Mutating a nanobody against a Frigoribacterium polyketide cyclase family protein

The surface covered by the binder was formed mainly by two helices and their neighbouring loops, with exposed valine, leucine and proline side chains flanked by charged residues. It belonged to a polyketide cyclase/dehydrase/lipid transport protein from Frigoribacterium, and the binder was a nanobody of 115 residues.

Target sequence: MMVTVQRSGGFAGLTRTWQVDVAAEPDTESWLVLLDLVPWSEAPAPTQPVQPDRFVWVISAETSPAKKAKLPEQQVTGPWRELVDRVREVSDAEGEGERGAAHDPTAPGHGA

Starting nanobody: QVQLQESGGGLVQAGGSLRLSCAVSGITVSSVFMYWYRQAPGKQRELVAIISYGGDTGYADSAKGRFTISRDNTKNTVYLQMDNLKPEDTAVYYCNARLGGTDYWGQGTQVTVSS

The predicted pose of the binder on its target:
Amino acid sequence: MMVTVQRSGGFAGLTRTWQVDVAAEPDTESWLVLLDLVPWSEAPAPTQPVQPDRFVWVISAETSPAKKAKLPEQQVTGPWRELVDRVREVSDAEGEGERGAAHDPTAPGHGA
Amino acid sequence: QVQLQESGGGLVQAGGSLRLSCAVSGITVSSVFMYWYRQAPGKQRELVAIISYGGDTGYADSAKGRFTISRDNTKNTVYLQMDNLKPEDTAVYYCNARLGGTDYWGQGTQVTVSS
């Protein structure tokens, strides 16, 4: 199940994409719980960017049924910010790691 | 400085109940997502429960129907009520907050469920 975050706009008008296959993640259940907390049906629906130099975010999940939301930068808050940040963090680590890298499930609460 | 401190762990008989507390300073618990995780020896840390800044809650399958996350905004404290405890629930329980891309963890509190 793919979760995709796209960021578009800014001065250059470029699109950047981050993706996570949730089923392949070691902490799959935390992802499923987080996705259930996201208010997909109550997402703001402004289809218009506030400013040309501001980012617009498109967030989608291949659930059944599929879910999608389009948010201006200012509205990426709360559960949306949490989801976006987590997708970017994992996607960046996966690309940087390239198969077989030390993809350690770090447990900072271990005290060491 | 953000600090999280768990308490309320201990030894309890199977079928019993226990309430964990997470005292938080440096952030307001109603302004962030708060998490409970647990880790048994030799196992990966796993999610137990989430409470959103708006008060909505979510649970891992292992916790559904038995555990309840809640918070008290006046005490800036998050709770985990654990009922009908099983030996499989034996673990160190951690509260966690995320702020500005940084994870903050408490020291953990040991929960041991005897049969």

All structures and effects on binding were computed, not measured. Residues are numbered sequentially along each chain, without an antibody numbering scheme.

At the start, the nanobody used its three binding loops (CDR1 to CDR3) and part of its framework. Binder L47, I50, A60 and D61 lay along the target helix carrying E29, S30, V33 and L37. Binder F33, Y35 and Y53 covered target G78, P79 and E82, while binder R98 formed a salt bridge with target E89. Each variant was made from, and compared with, the working design, meaning the best design up to that point.

Variant 1. With G58L, the binder was expected to bind less tightly. Binder G58, in CDR2, had only grazed target V33 and L37, and with leucine there the nanobody could not be placed reliably. Glycine has no side chain, so it may have allowed a close approach to the helix that leucine obstructed.

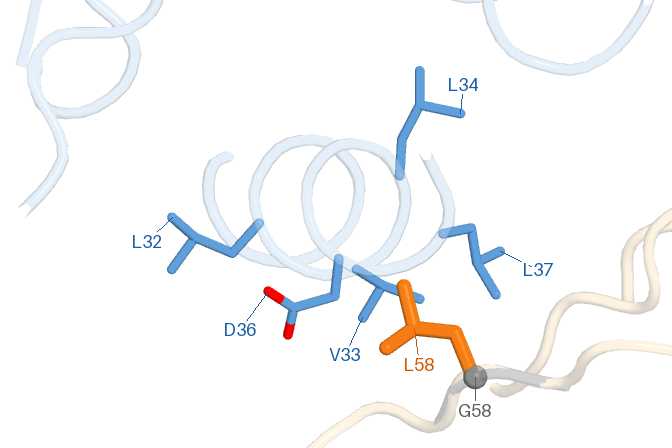
G58L is shown with the old residue in gray, the new side chain in orange, and target L32, V33, L34, D36 and L37 in blue. Each close-up shows one of several predicted models, with close polar atoms joined by dashes; the text goes by what most predictions agree on, which may be fewer bonds.

Variant 2. Grafting F33Y onto the working design loosened its predicted grip. Binder F33, in CDR1, had rested against target G78, P79 and E82, whereas the tyrosine variant had no dependable binding position. Tyrosine adds only a hydroxyl, which suggests that the site lacked either room or a hydrogen-bond partner for it.

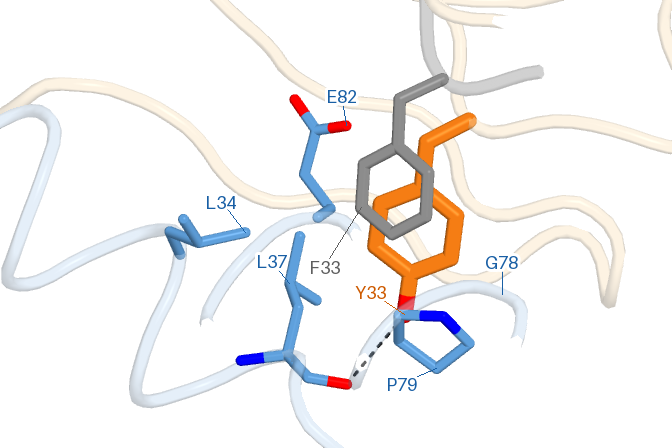
F33Y is shown with target L34, L37, G78, P79 and E82.

Variant 3. For D56E, predicted binding stayed about where it was. Both acids at this CDR2 position made only glancing contact with target L37. The extra methylene apparently brought the charge no useful partner, and the mutation was not kept.

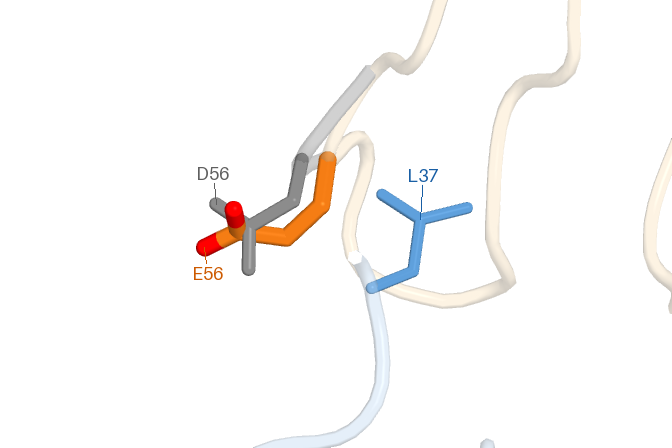
D56E is shown beside target L37.

Variant 4. Once F33N was made, the binder was predicted to hold the target more loosely than the working design did. The ring's packing against target G78, P79 and E82 gave way to an uncertain arrangement. A small polar amide probably could not replace the broad nonpolar face that phenylalanine offers to glycine and proline.

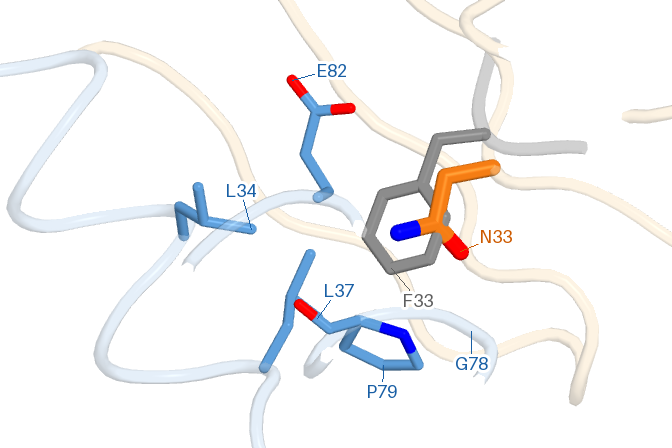
F33N is shown with target L34, L37, G78, P79 and E82.

Variant 5. The Y59H variant was modelled as binding much as before. Tyrosine and histidine at this CDR2 position each just brushed target V33, so the choice of ring seemed to matter little. The working design kept Y59.

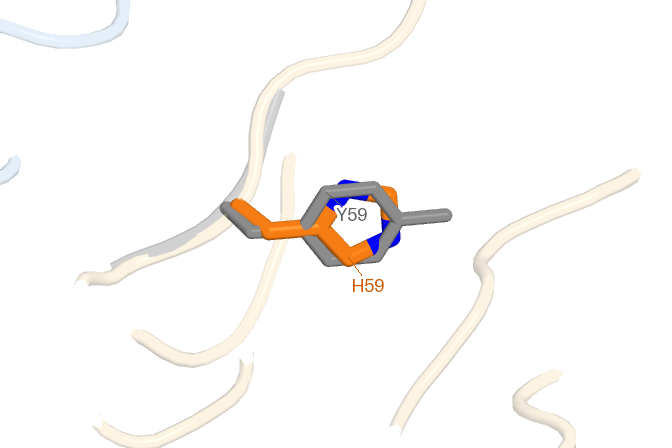
Y59H is shown with no target residue near enough to draw.

Variant 6. Y35F was a predicted loss for binding. Binder Y35, in CDR1, had formed a hydrogen bond to target E82, and no convincing complex emerged with phenylalanine. Because this mutation keeps the ring and removes only the hydroxyl, it pointed to that hydrogen bond as an important anchor.

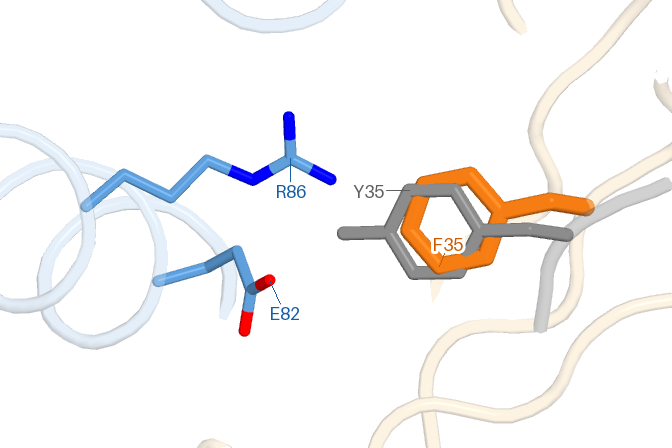
Y35F is shown with target E82 and R86.

Variant 7. With G58Q, weaker binding was expected. Glycine's light contact with target V33 and L37 was replaced by a poorly defined complex. Glutamine is polar and flexible, yet it fared like leucine, making size a likelier cause than polarity.

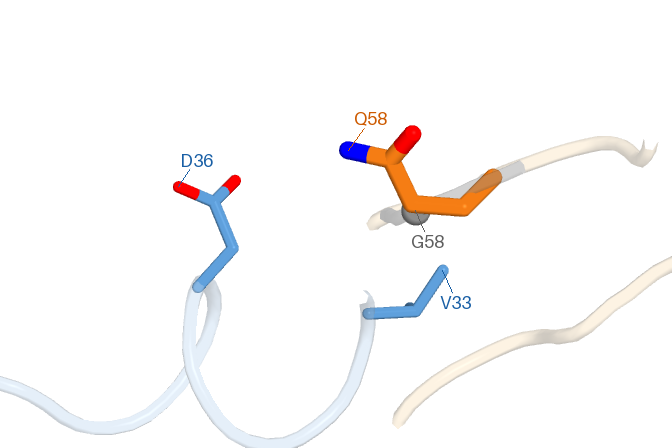
G58Q is shown with target V33 and D36.

Variant 8. Introducing I50D weakened the working design's computed hold on the target. Binder I50, in CDR2, had nestled against target V33 and L37, but the aspartate variant could not be positioned with confidence. Those target residues form a nonpolar patch one helical turn apart, where a carboxylate would presumably lose its water and receive little in return.

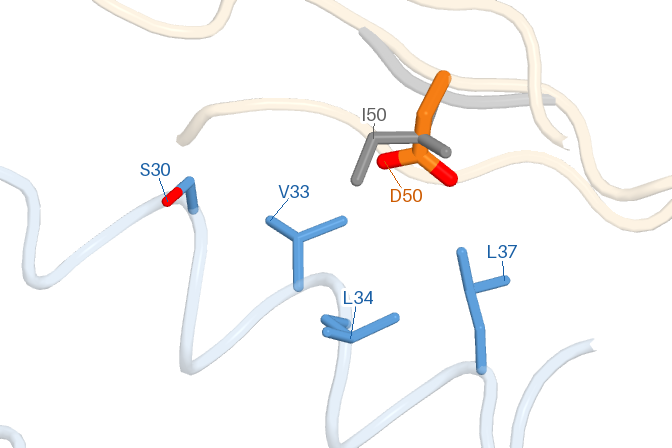
I50D is shown with target S30, V33, L34 and L37.

Variant 9. For D56L, computed binding hardly moved. Leucine, like aspartate, only skimmed target L37. Position 56 appeared too peripheral for a hydrophobic side chain to profit from that neighbour, and D56 stayed.

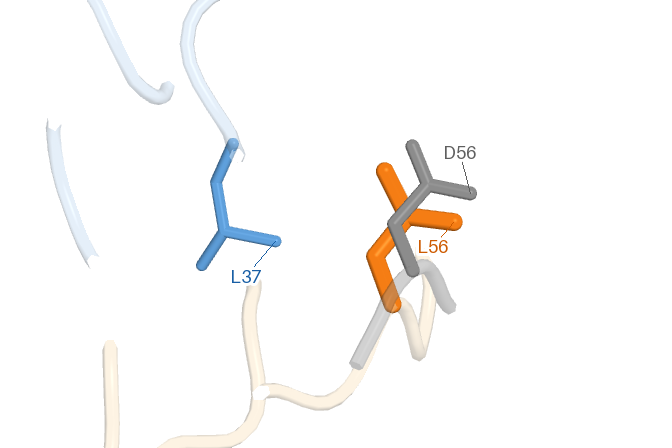
D56L is shown beside target L37.

Variant 10. Once I50N was made, the predicted grip was looser than that of the working design. Isoleucine's contacts with target V33 and L37 gave way to an unreliable placement. Asparagine is neutral, so charge alone could not explain the aspartate result, and lost nonpolar packing was a plausible cause of both.

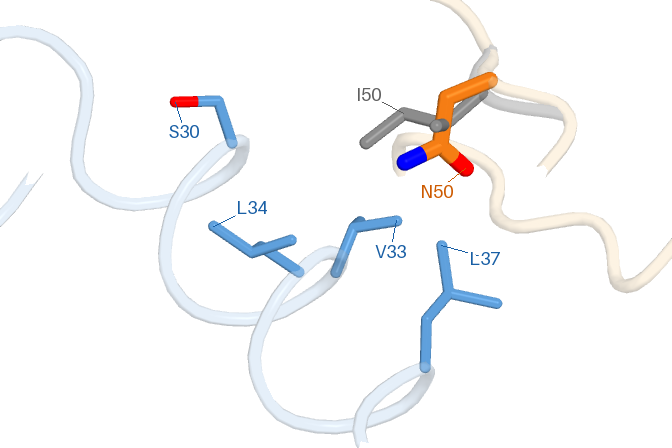
I50N is shown with target S30, V33, L34 and L37.

Variant 11. The I50P variant was modelled as binding more loosely. No trustworthy arrangement replaced the packing on target V33 and L37. Proline is largely nonpolar, but it is short, restricts the backbone and lacks an amide hydrogen, so this site probably depended on shape as well as hydrophobicity.

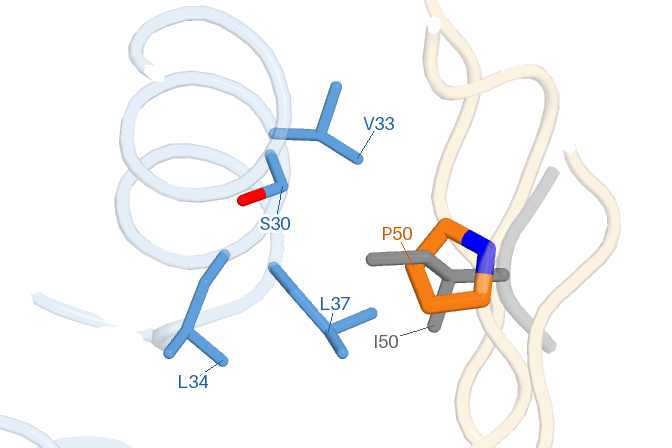
I50P is shown with target S30, V33, L34 and L37.

Variant 12. Y35R came out as a loss for computed binding. Tyrosine had hydrogen-bonded to target E82, while arginine left the complex unresolved. Arginine can pair with glutamate in principle, but here its geometry may have been unsuitable, or nearby target R86 may have repelled it.

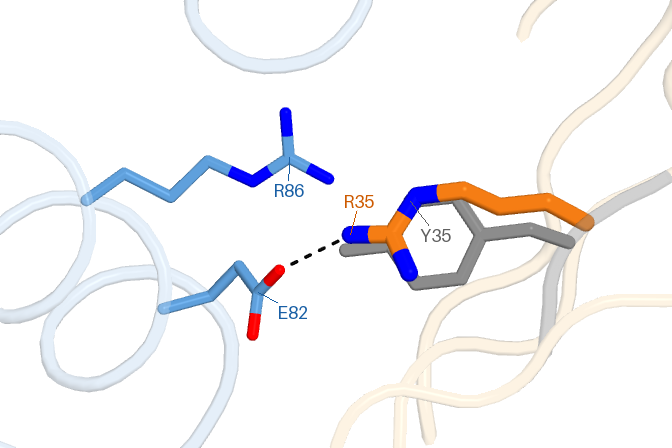
Y35R is shown with target E82 and R86.

Variant 13. With G58W, the nanobody was expected to bind less tightly. Where glycine had sat lightly against target V33 and L37, tryptophan yielded no credible fit. Its large ring system was probably more than the space beside the helix could hold.

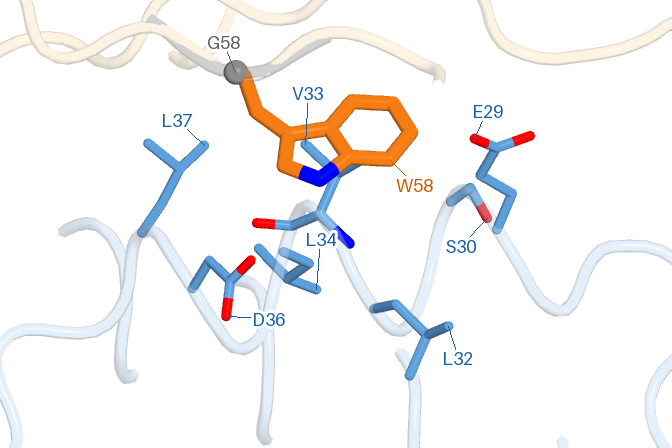
G58W is shown with target residues including E29, S30, V33, D36 and L37.

Variant 14. Putting G58V into the working design slackened its modelled grip. Once more, slight contact with target V33 and L37 gave way to an uncertain placement. Even compact valine seemed too large, a reminder that a residue with little contact may matter for the room it leaves.

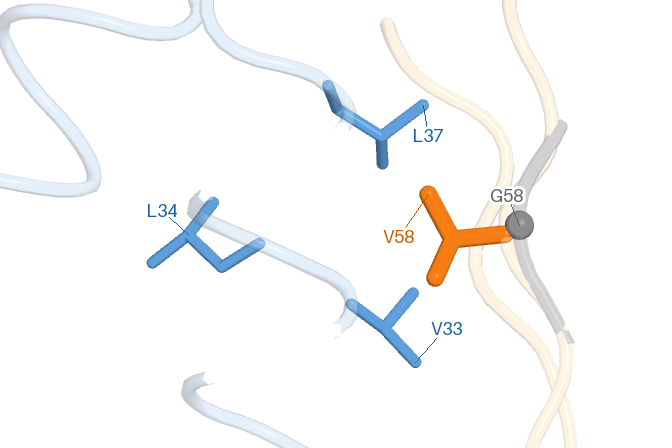
G58V is shown with target V33, L34 and L37.

Variant 15. For Y35D, predicted binding went down. The complex with a hydrogen bond to target E82 was no longer reliably recovered. Aspartate is short, normally cannot donate that bond and shares the glutamate's charge, any of which could have contributed.

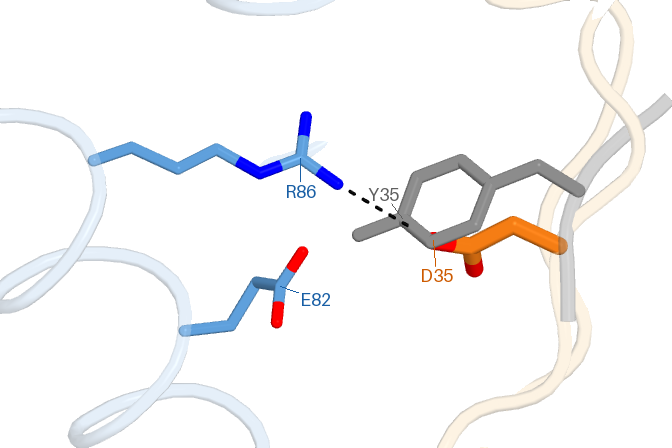
Y35D is shown with target E82 and R86.

Variant 16. Once V29F was made, the binder was predicted to grip far more tightly than the working design. Neither valine nor phenylalanine at this CDR1 position touched the target consistently. Elsewhere, however, binder Y37 gained packing against target D27, binder Y53 gained a hydrogen bond to the backbone of target G78, and the backbone of binder G101 gained one to target E89. Direct contact did not explain the gain, though the larger side chain may have reshaped or steadied the loops. V29F was carried into the working design.

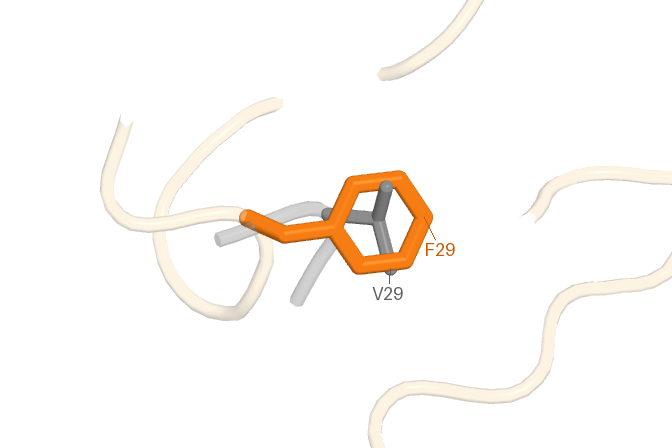
V29F is shown with no target residue near enough to draw.

Variant 17. With D103Q added, the nanobody was modelled as binding more tightly. Binder D103, in CDR3, had made no lasting target contact, whereas glutamine lightly touched target E89 and G109. Binder Y35 also gained packing against target E82, although the hydrogen bond from binder G101 to target E89 was lost. Removing a negative charge near that glutamate may have eased repulsion. D103Q joined V29F in the working design.

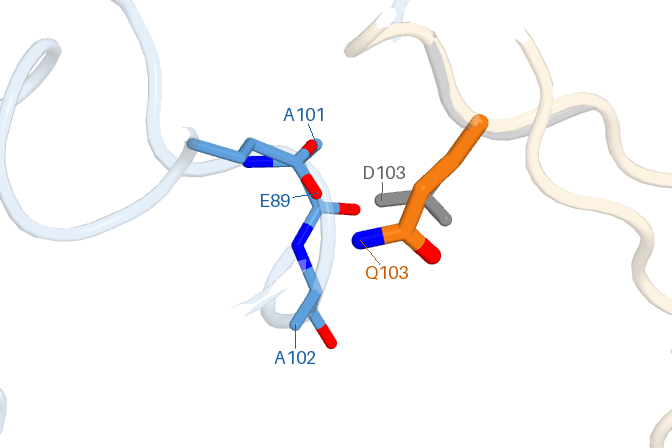
D103Q is shown with target E89, A101 and A102.

Variant 18. F33N, now made alongside V29F and D103Q, was a large predicted loss. Binder F33 had by this stage packed against target L34 as well as G78, P79 and E82, and asparagine again left no well-defined complex. The ring appeared to bridge the two helices, a role for which the adopted mutations did not compensate, and F33 was retained.

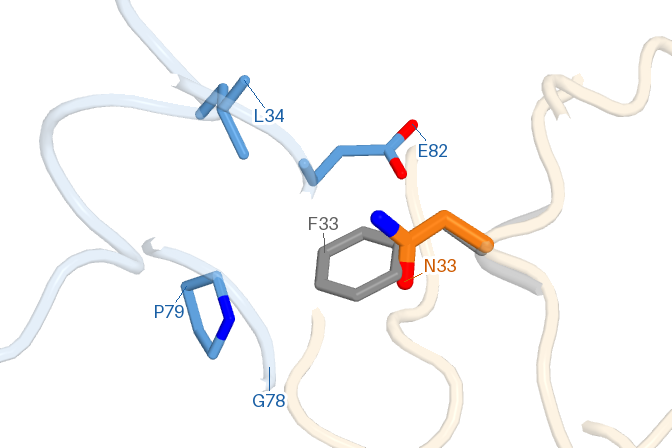
F33N is shown with target L34, G78, P79 and E82.

Variant 19. With L99Q, the binder was expected to bind about as tightly. Neither side chain at this CDR3 position kept contact with the target, consistent with the change in polarity having little effect. The mutation was not adopted.

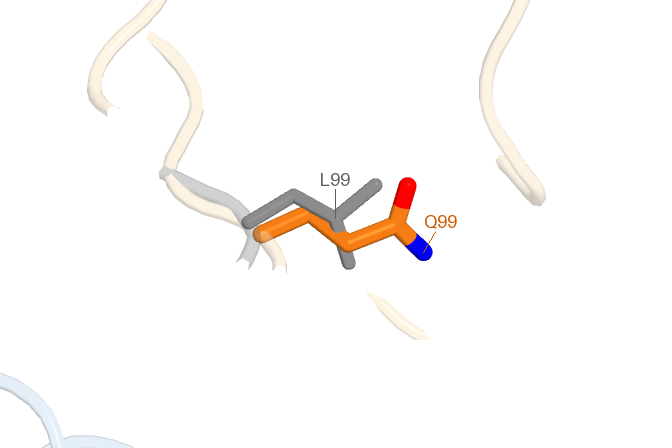
L99Q is shown with no target residue near enough to draw.

The best design overall carried V29F and D103Q. It was predicted to bind far better than the starting nanobody, with moderate confidence in the modelled interface.

Final nanobody: QVQLQESGGGLVQAGGSLRLSCAVSGITFSSVFMYWYRQAPGKQRELVAIISYGGDTGYADSAKGRFTISRDNTKNTVYLQMDNLKPEDTAVYYCNARLGGTQYWGQGTQVTVSS

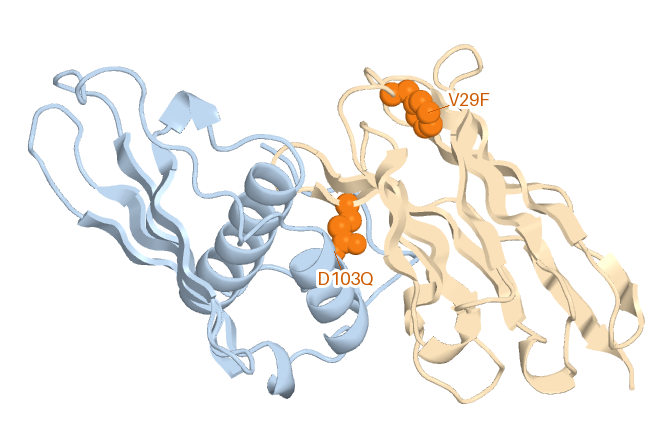
The whole final complex is shown with the target in pale blue, the binder in pale orange, and the V29F and D103Q side chains as orange spheres.

The predictions favored a nonpolar centre bordered by hydrogen bonds. Binder F33 spanned target L34, G78, P79 and E82, binder I50 covered target S30, V33, L34 and L37, and binder Y35 hydrogen-bonded to target E82 and R86. Other binder residues made contacts but were never mutated, so their importance was less certain. Of these, L47 lay against target S30 and V33, A60 and D61 met target E29, Y53 bonded to the backbone of target G78, and Y37 and R98 engaged target D27 through a hydrogen bond and a salt bridge, respectively.

For a binder to this surface, the predictions therefore favored phenylalanine at 33, tyrosine with its hydroxyl at 35, isoleucine at 50 and glycine at 58, supported by phenylalanine at 29 and glutamine at 103. Binder positions 56, 59 and 99 tolerated the substitutions tried. The changes predicted to be worth avoiding were added polarity at 33, loss of the tyrosine at 35, polar residues or proline at 50, and added bulk at 58.